Engineer: The target is a nuclear transport factor 2 family protein from Bacteroidota.

Target sequence: MARSRKWVLALALLPFLWVSCTSSMNKNKIKNNQIMEVSQQEKQGILHAIDLYVEGGRKASGRIAAEAFSPTATMSWTEDGKLKSVPIQALFDGFDTWQPMEASYELTTLDVAEDVAIVRIESQFGPSKFADMFTLVKDGDLWKIVSKVYHVKK

Starting binder sequence: SEEALDDLEAFMLSQIRWIEDNLEQAGAALKAASALLKKADGEGKEEIRAYMEYVRNWAKAAKIMLKNTKEKYEKFLRERAQ

Predicted complex (target, then binder):
């Protein structure tokens, strides 16, 4: 019993353990205390866009991810202290070069003001973890991501 | 614009670096897991072998991703130079 825990703890320091030790990926977490004024319907619509983004990476499909974004959306990050920004199409083209992989996210913030919203998640695609922030606008009956900013975690 | 092309190039390079880093991590993880395998009891051996199989499969997929991404990057560079 103690020897089994020793090996489990040693494996937990490796980059792939939580993905290989868990079965199905139902790891979407929501912090209830931060979503007091958001209607359940609006929350579901916003998270549907996030779910499509993550599914795009999981399935290696830019087409799936593209359903979540405005065609004019951007993706931005910092490289060596400098702002970089690309059209969101670069993300879809990138997903098209991937192979299918395990992916999940944890919701940390969702805030809605009428027909605009922000979302923050911690995401993981394969062994790599990301801090992501999204801005969204309701376009008719559908929530669309108009900006993604991210940081690749070490 | 040149700045827009610089940012696209930076994005493609970041994808290549991300995949290369994952492959390096996979190699290190397999080496560490192999060392643990030698010390584990039967139940621990099964867990370590399952982990190693997952990491090997990930590395196989990552090599495909790396090849494809490098080909797109080289194409981008050729087109940019024209």
């Amino acid at each position: 019993m103690a020897r089994s825990r020793k090996w489990v703890l040693a494996l937990a320091l490796l980059p792939f353990l939580w993905v290989s030790c868990t079965s199905s990926m139902n790891k979407n977490k929501i912090k209830n205390n931060q979503i007091m004024e958001v209607s359940q319907q609006e929350k579901q619509g916003i998270l549907h866009a996030i779910d499509l983004y993550v599914e795009g990476g999981r399935k290696a499909s830019g087409r799936i991810a593209a359903e979540a974004f405005s065609p004019t959306a951007t993706m931005s990050w910092t490289e060596d202290g400098k702002l970089k920004s690309v059209p969101i199409q670069a993300l879809f083209d990138g997903f098209d070069t991937w192979q299918p992989m395990e992916a999940s996210y944890e919701l940390t913030t969702l805030d809605v003001a009428e027909d605009v919203a922000i979302v923050r998640i911690e995401s993981q695609f394969g062994p790599s973890k990301f801090a992501d922030m999204f801005t969204l606008v309701k376009d008719g009956d559908l929530w669309k991501i108009v900006s993604k900013v991210y940081h690749v975690k070490k | 614009s040149e700045e827009a092309l610089d940012d696209l190039e930076a994005f493609m390079l970041s994808q290549i670096r991300w995949i290369e880093d994952n492959l390096e991590q996979a190699g290190a993880a397999l080496k560490a897991a192999s060392a643990l395998l030698k010390k584990a009891d039967g139940e621990g051996k099964e867990e370590i072998r399952a982990y190693m199989e997952y990491v090997r499969n990930w590395a196989k997929a990552a090599k495909i991703m790396l090849k494809n991404t490098k080909e797109k990057y080289e194409k981008f560079l050729r087109e940019r130079a024209q």

All structures and binding effects here are computed, not measured.

How does changing the binder's isoleucine 48 to valine and lysine 72 to glutamate affect binding?

Analyst: Predicted binding strength decreases. In the binder's second helix, Ile48 rests against target Trp7 and Leu11, while Lys72 touches target Thr97 and hydrogen-bonds to the Asp93 backbone. The shorter valine makes no lasting contact, and glutamate only grazes Thr97. Either loss could be responsible.

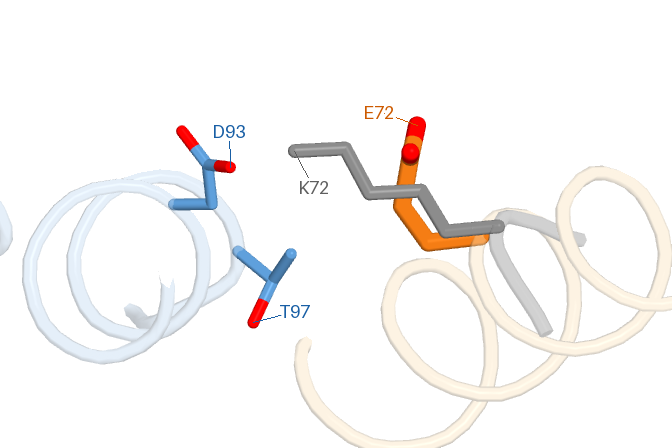
Lysine 72 to glutamate beside target Asp93 and Thr97, with the old side chain gray, the new one orange and target residues blue. Dashes in these pictures mark polar contacts in a single prediction; the text counts only contacts that most of the models share.

Engineer: Is phenylalanine 11 to leucine likely to hurt the interaction?

Analyst: Yes, it likely hurts badly. Phe11, in the first helix, lies against target Met75, Trp77 and Ala90. With leucine, no reliable binding arrangement emerges, suggesting that this hydrophobic patch needs the broad aromatic ring.

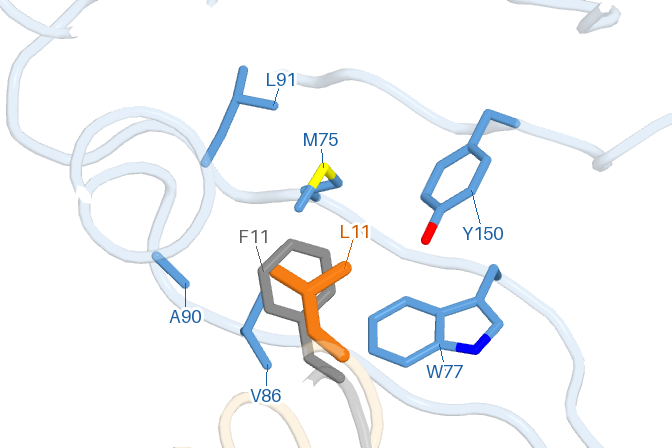
Phenylalanine 11 to leucine, overlaid on the earlier pose near target Met75, Trp77 and Ala90.

Engineer: Should I worry about arginine 17 to glutamine with isoleucine 64 to leucine?

Analyst: Yes, binding is predicted to worsen sharply. Binder Arg17 forms a salt bridge with target Glu79, which neutral glutamine cannot do, and Ile64 leans on target Gln99. The variant has no dependable placement, and the two effects cannot be separated.

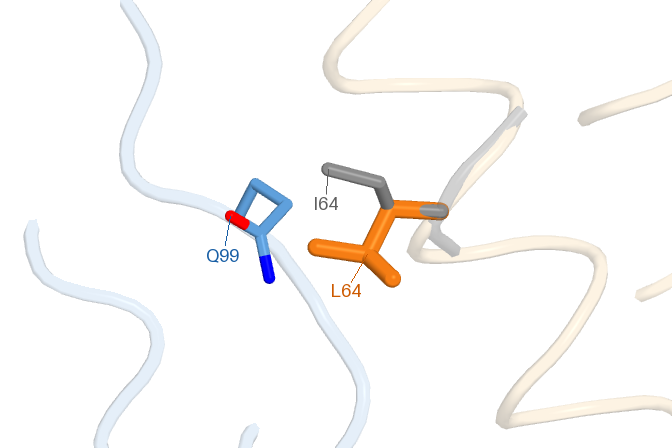
Isoleucine 64 to leucine, overlaid on the earlier pose beside target Gln99.

Engineer: Does glutamate 47 to threonine retain, exceed or fall short of the best design so far?

Analyst: It falls short in the prediction. This second-helix position only brushes target Val8 before, and Val8 and Leu11 after. Binder Glu43 gains target Ser4, but Leu36 and Lys72 lose their packing on target Ala10 and Thr97, so the cost may be indirect.

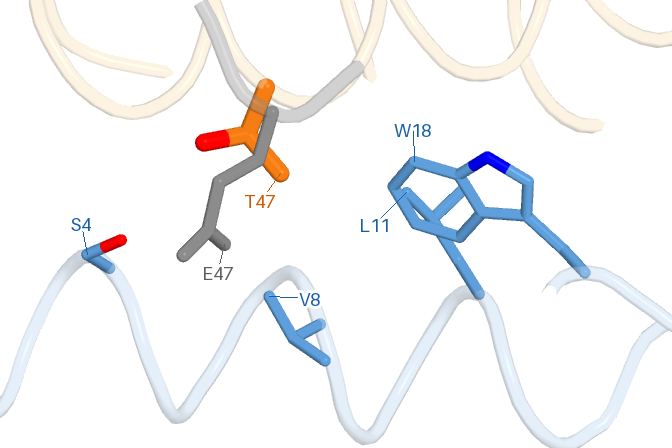
Glutamate 47 to threonine near target Ser4, Val8 and Leu11.

Engineer: Would aspartate 7 to glutamine with glutamate 47 to serine be preferred?

Analyst: No, the starting design is predicted to bind far better. Binder Asp7 forms a salt bridge with Lys84 and a hydrogen bond to the Ser85 backbone on a target strand. The variant cannot be placed with confidence. Losing that charge is a plausible cause, though serine may contribute.

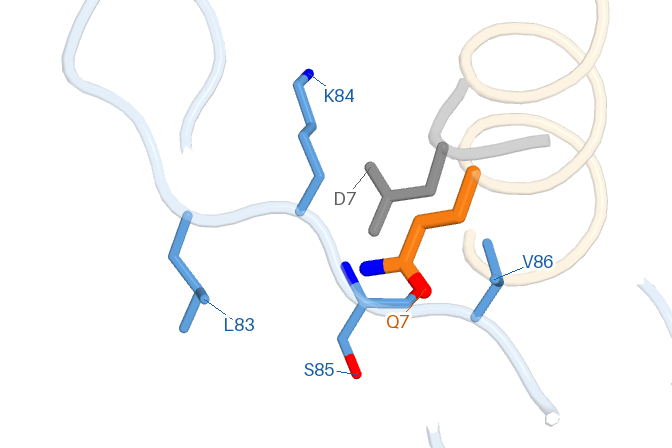
Aspartate 7 to glutamine near target Lys84 and Ser85.

Engineer: What is the impact of alanine 61 to asparagine?

Analyst: Predicted binding strength increases, making this the best design so far. Both residues sit against Gln99 in a target loop, and binder Trp18 now also reaches target Met101. A larger, polar side chain may suit the neighboring glutamine, though no new hydrogen bond appears there.

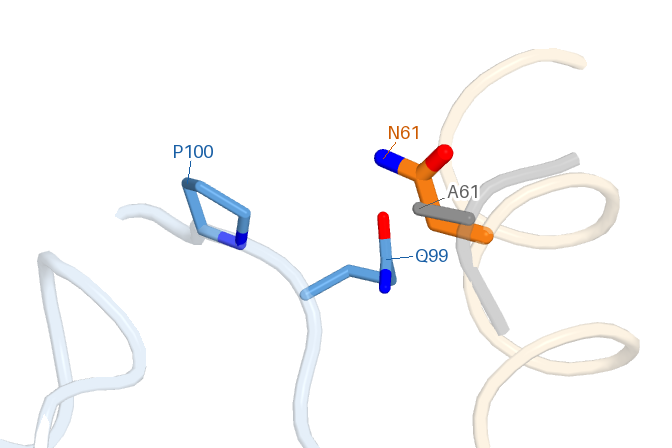
Alanine 61 to asparagine beside target Gln99 and Pro100.

Engineer: With Asn61 in place, would glutamate 43 to serine and methionine 65 to glutamine hurt?

Analyst: Yes, probably a great deal. Binder Glu43 only skims the target, but Met65 spans target Trp98, Gln99 and Met101, and glutamine keeps just Trp98. Hydrogen bonds from binder Gln15 and Thr69 also disappear. The loop may need methionine's nonpolar reach, although that change is not isolated.

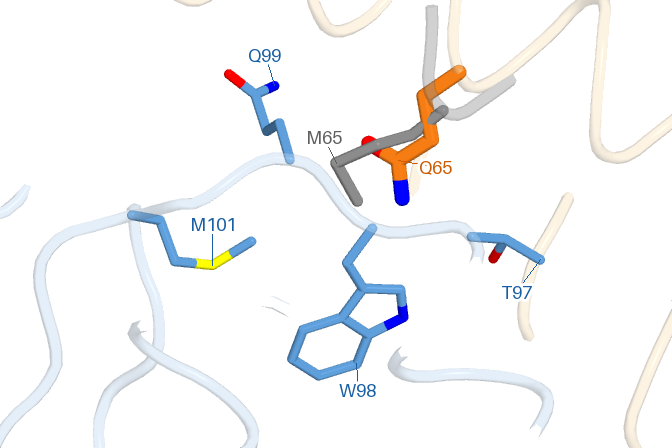
Methionine 65 to glutamine near target Trp98, Gln99 and Met101.

Engineer: Could phenylalanine 11 to methionine with alanine 40 to isoleucine wreck binding?

Analyst: Yes, predicted binding is far worse, with no trustworthy arrangement. Methionine removes the ring from target Met75, Trp77 and Ala90, echoing leucine. Isoleucine also adds bulk where the binder's loop meets target Trp7, so both changes are suspects.

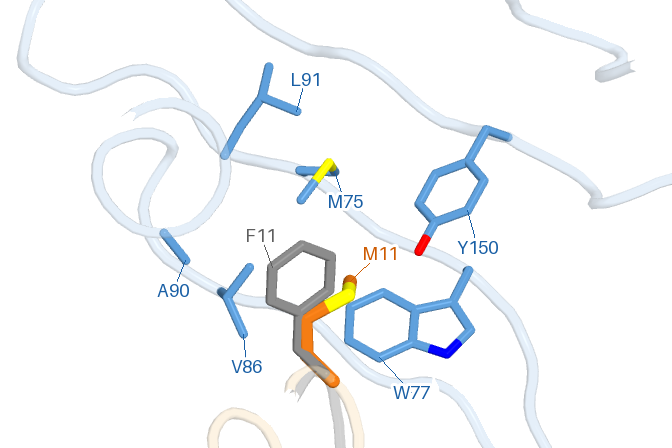
Phenylalanine 11 to methionine, overlaid on the earlier pose near target Met75, Trp77 and Ala90.

Engineer: How does leucine 36 to isoleucine with methionine 65 to leucine compare with the best design so far?

Analyst: It is predicted to fall far short. Binder position 36 trades target Leu14 for Ala10. Leu65 touches target Thr97 and Trp98 but loses Gln99 and Met101, and the Gln15 and Thr69 hydrogen bonds vanish again. Being hydrophobic may not suffice here without methionine's long, flexible chain.

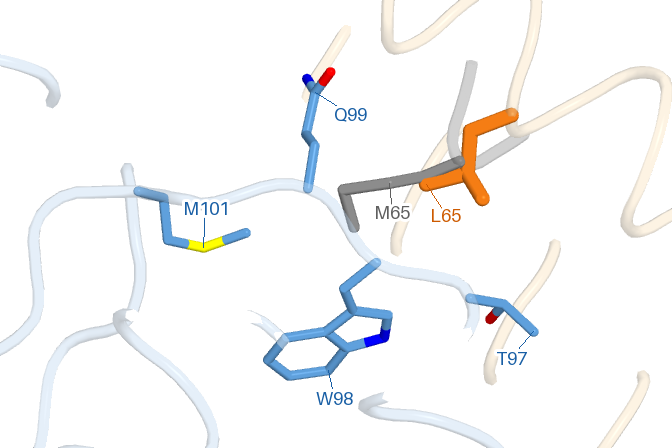
Methionine 65 to leucine near target Thr97, Trp98, Gln99 and Met101.

Engineer: Would glutamine 25 to glutamate with glutamate 47 to alanine be preferred?

Analyst: Yes, it is predicted to bind better and becomes the best design so far. Binder Glu25 settles against target Phe16, which glutamine only grazed. Ala47 gives up faint contacts with target Trp7 and Leu11. Removing a charge near those nonpolar residues might help, but threonine there did not, and neither change can be credited alone.

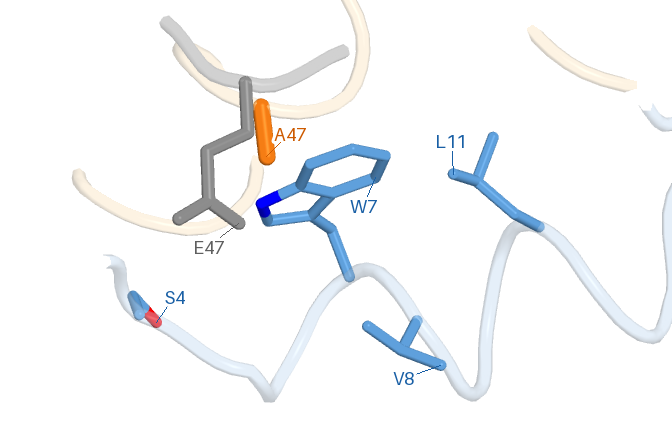
Glutamate 47 to alanine near target Trp7, Val8 and Leu11.

Engineer: Building on that, what do glutamine 15 to asparagine and threonine 69 to alanine do?

Analyst: Predicted binding strength increases, and both carry forward. Binder Gln15 hydrogen-bonds to target Trp98, whereas the shorter Asn15 bonds to both Thr97 and Trp98. Ala69 replaces threonine's hydrogen bond to Thr97 with simple packing, so asparagine may be taking over that role. Binder Phe11 also gains target Leu91, and Asn68 gains Thr97.

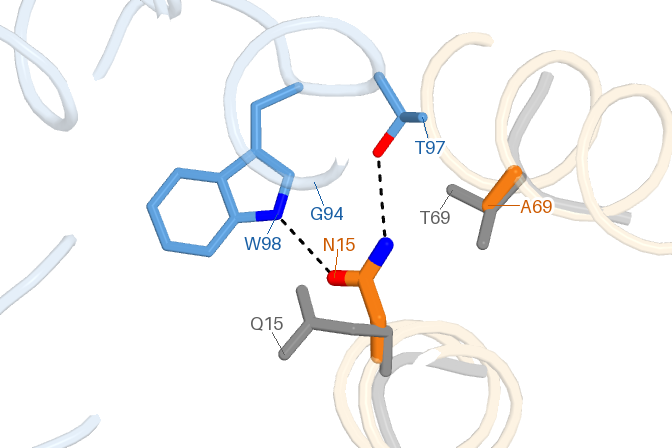
Glutamine 15 to asparagine and threonine 69 to alanine around target Thr97 and Trp98.

Engineer: Is tyrosine 54 to phenylalanine with asparagine 68 to glutamate likely to hurt?

Analyst: Yes, it likely hurts severely. Binder position 54, stripped of its hydroxyl, moves from target Phe16 and Trp18 to Val19 and Cys21. Glu68 loses target Thr97, and binder Asn22 loses its hydrogen bond to target Ser128. Either change could drive this rearrangement.

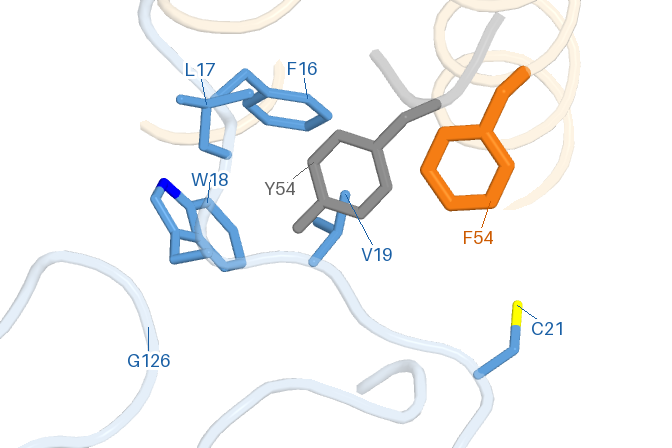
Tyrosine 54 to phenylalanine near target Phe16, Trp18, Val19 and Cys21.

Engineer: Should aspartate 7 to tyrosine concern me?

Analyst: Yes, binding is predicted to worsen greatly. The salt bridge to target Lys84 and the hydrogen bond to Ser85 are gone, and tyrosine merely brushes target Met75 and Trp77. As with glutamine, this suggests the site wants a small, negative side chain.

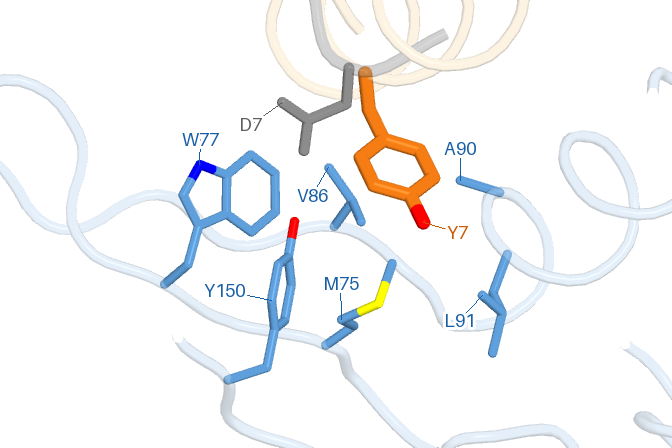
Aspartate 7 to tyrosine near target Met75 and Trp77, with the old binder overlaid on the new pose.

Engineer: Does asparagine 22 to glutamine with glutamate 43 to alanine match, beat or trail the best design so far?

Analyst: It is predicted to trail. Binder Gln22 keeps asparagine's contact with target Pro127 and hydrogen bond to Ser128, while Ala43 loses only glancing contacts with target Arg3 and Trp7. The contacts do not explain the decline.

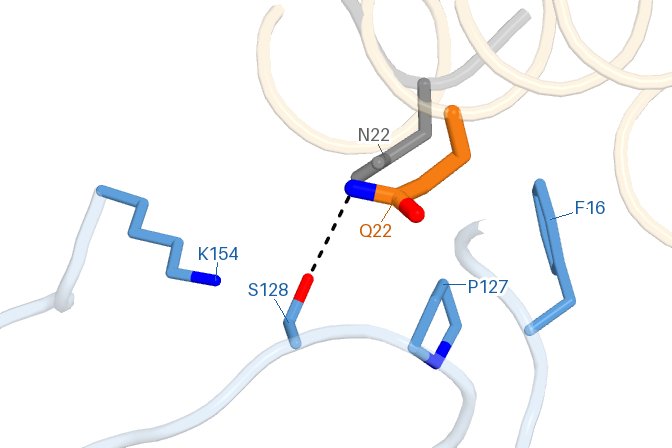
Asparagine 22 to glutamine beside target Pro127 and Ser128.

Engineer: Would alanine 26 to glutamine with isoleucine 48 to leucine engage the target better?

Analyst: No, the best design so far is predicted to bind better. Binder Ala26 fits against target Phe16, whereas glutamine only skims Pro127. Leu48 loses target Trp7, and binder Tyr51 loses target Leu11 and Leu14. Both changes may disturb a close nonpolar fit.

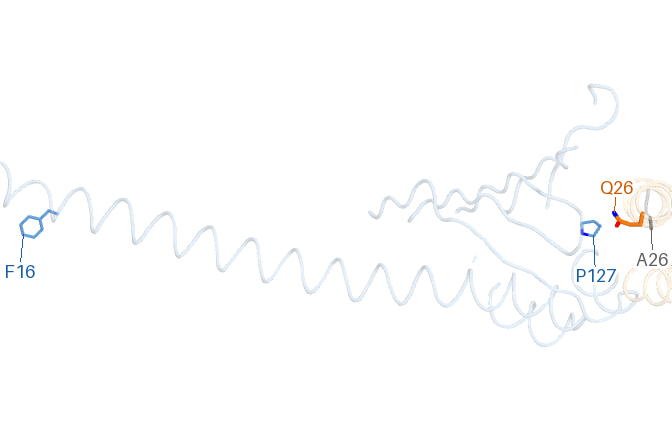
Alanine 26 to glutamine near target Phe16 and Pro127.

Engineer: What effect does isoleucine 64 to alanine have?

Analyst: Predicted binding strength decreases. Alanine still touches target Gln99, so no partner is lost, but it presumably covers less surface than isoleucine.

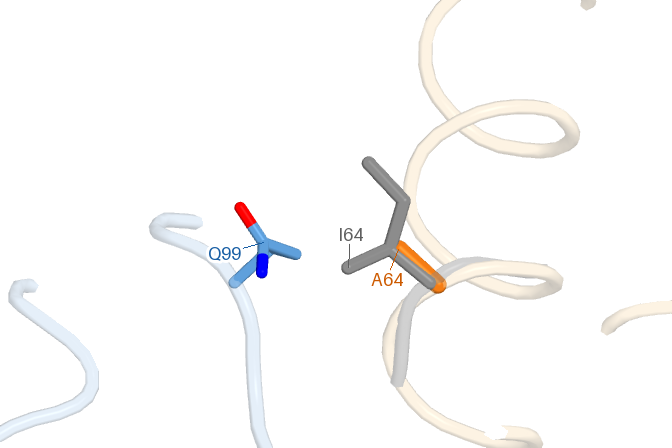
Isoleucine 64 to alanine beside target Gln99.

Engineer: Is phenylalanine 11 to lysine likely to hurt?

Analyst: Yes, it likely does great harm. Lysine replaces the ring lying on target Met75, Trp77, Ala90 and Leu91 with a charged chain, and no credible pose remains. A charge is probably costly in this greasy patch, but since leucine also fares badly, losing the ring may be enough.

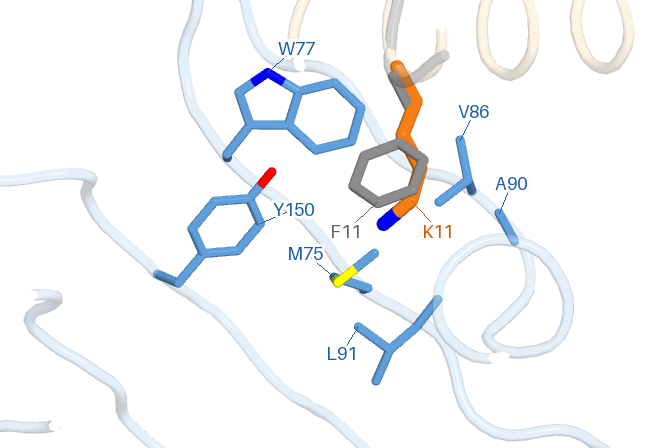
Phenylalanine 11 to lysine, overlaid on the earlier pose near target Met75, Trp77, Ala90 and Leu91.

Engineer: Which design is best overall, and what does this target want?

Analyst: The best carries Asn15, Glu25, Ala47, Asn61 and Ala69. It is predicted to bind far better than the start, with a confidently modelled interface.

Final binder sequence: SEEALDDLEAFMLSNIRWIEDNLEEAGAALKAASALLKKADGEGKEAIRAYMEYVRNWAKNAKIMLKNAKEKYEKFLRERAQ

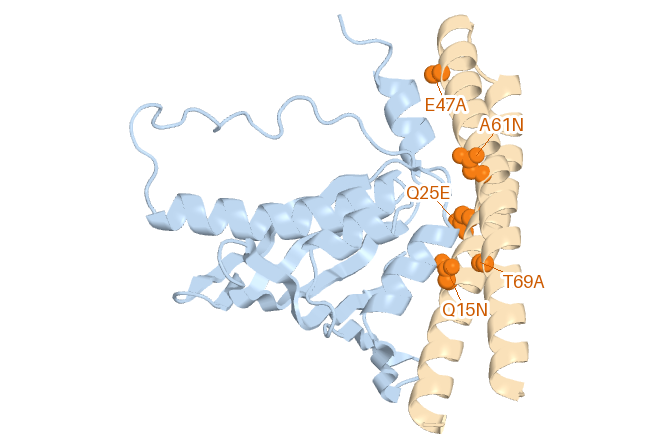
The final complex, with the target pale blue, the binder pale orange and side chains that differ from the start as orange spheres.

Analyst: The predictions most clearly favor aromatic Phe11 on the target's Met75 and Trp77 patch, and acidic Asp7 beside target Lys84. Along the target's Thr97 to Met101 stretch, they favor asparagine at binder position 61 and bulky, nonpolar Ile64. Paired changes also point to flexible Met65 and hydrogen-bonding Asn15 with small Ala69.

Around target Phe16, the favored design has binder Glu25, small Ala26, and aromatic Tyr54 and Trp58. Binder Ile48 meets target Trp7, while Trp18 and Asn22 hydrogen-bond to target Ser128, though none of these roles is tested alone.

The predictions argue against removing the ring at binder position 11, neutralizing position 7 or shrinking position 64. Even mild swaps, such as phenylalanine to leucine, can be costly against this target.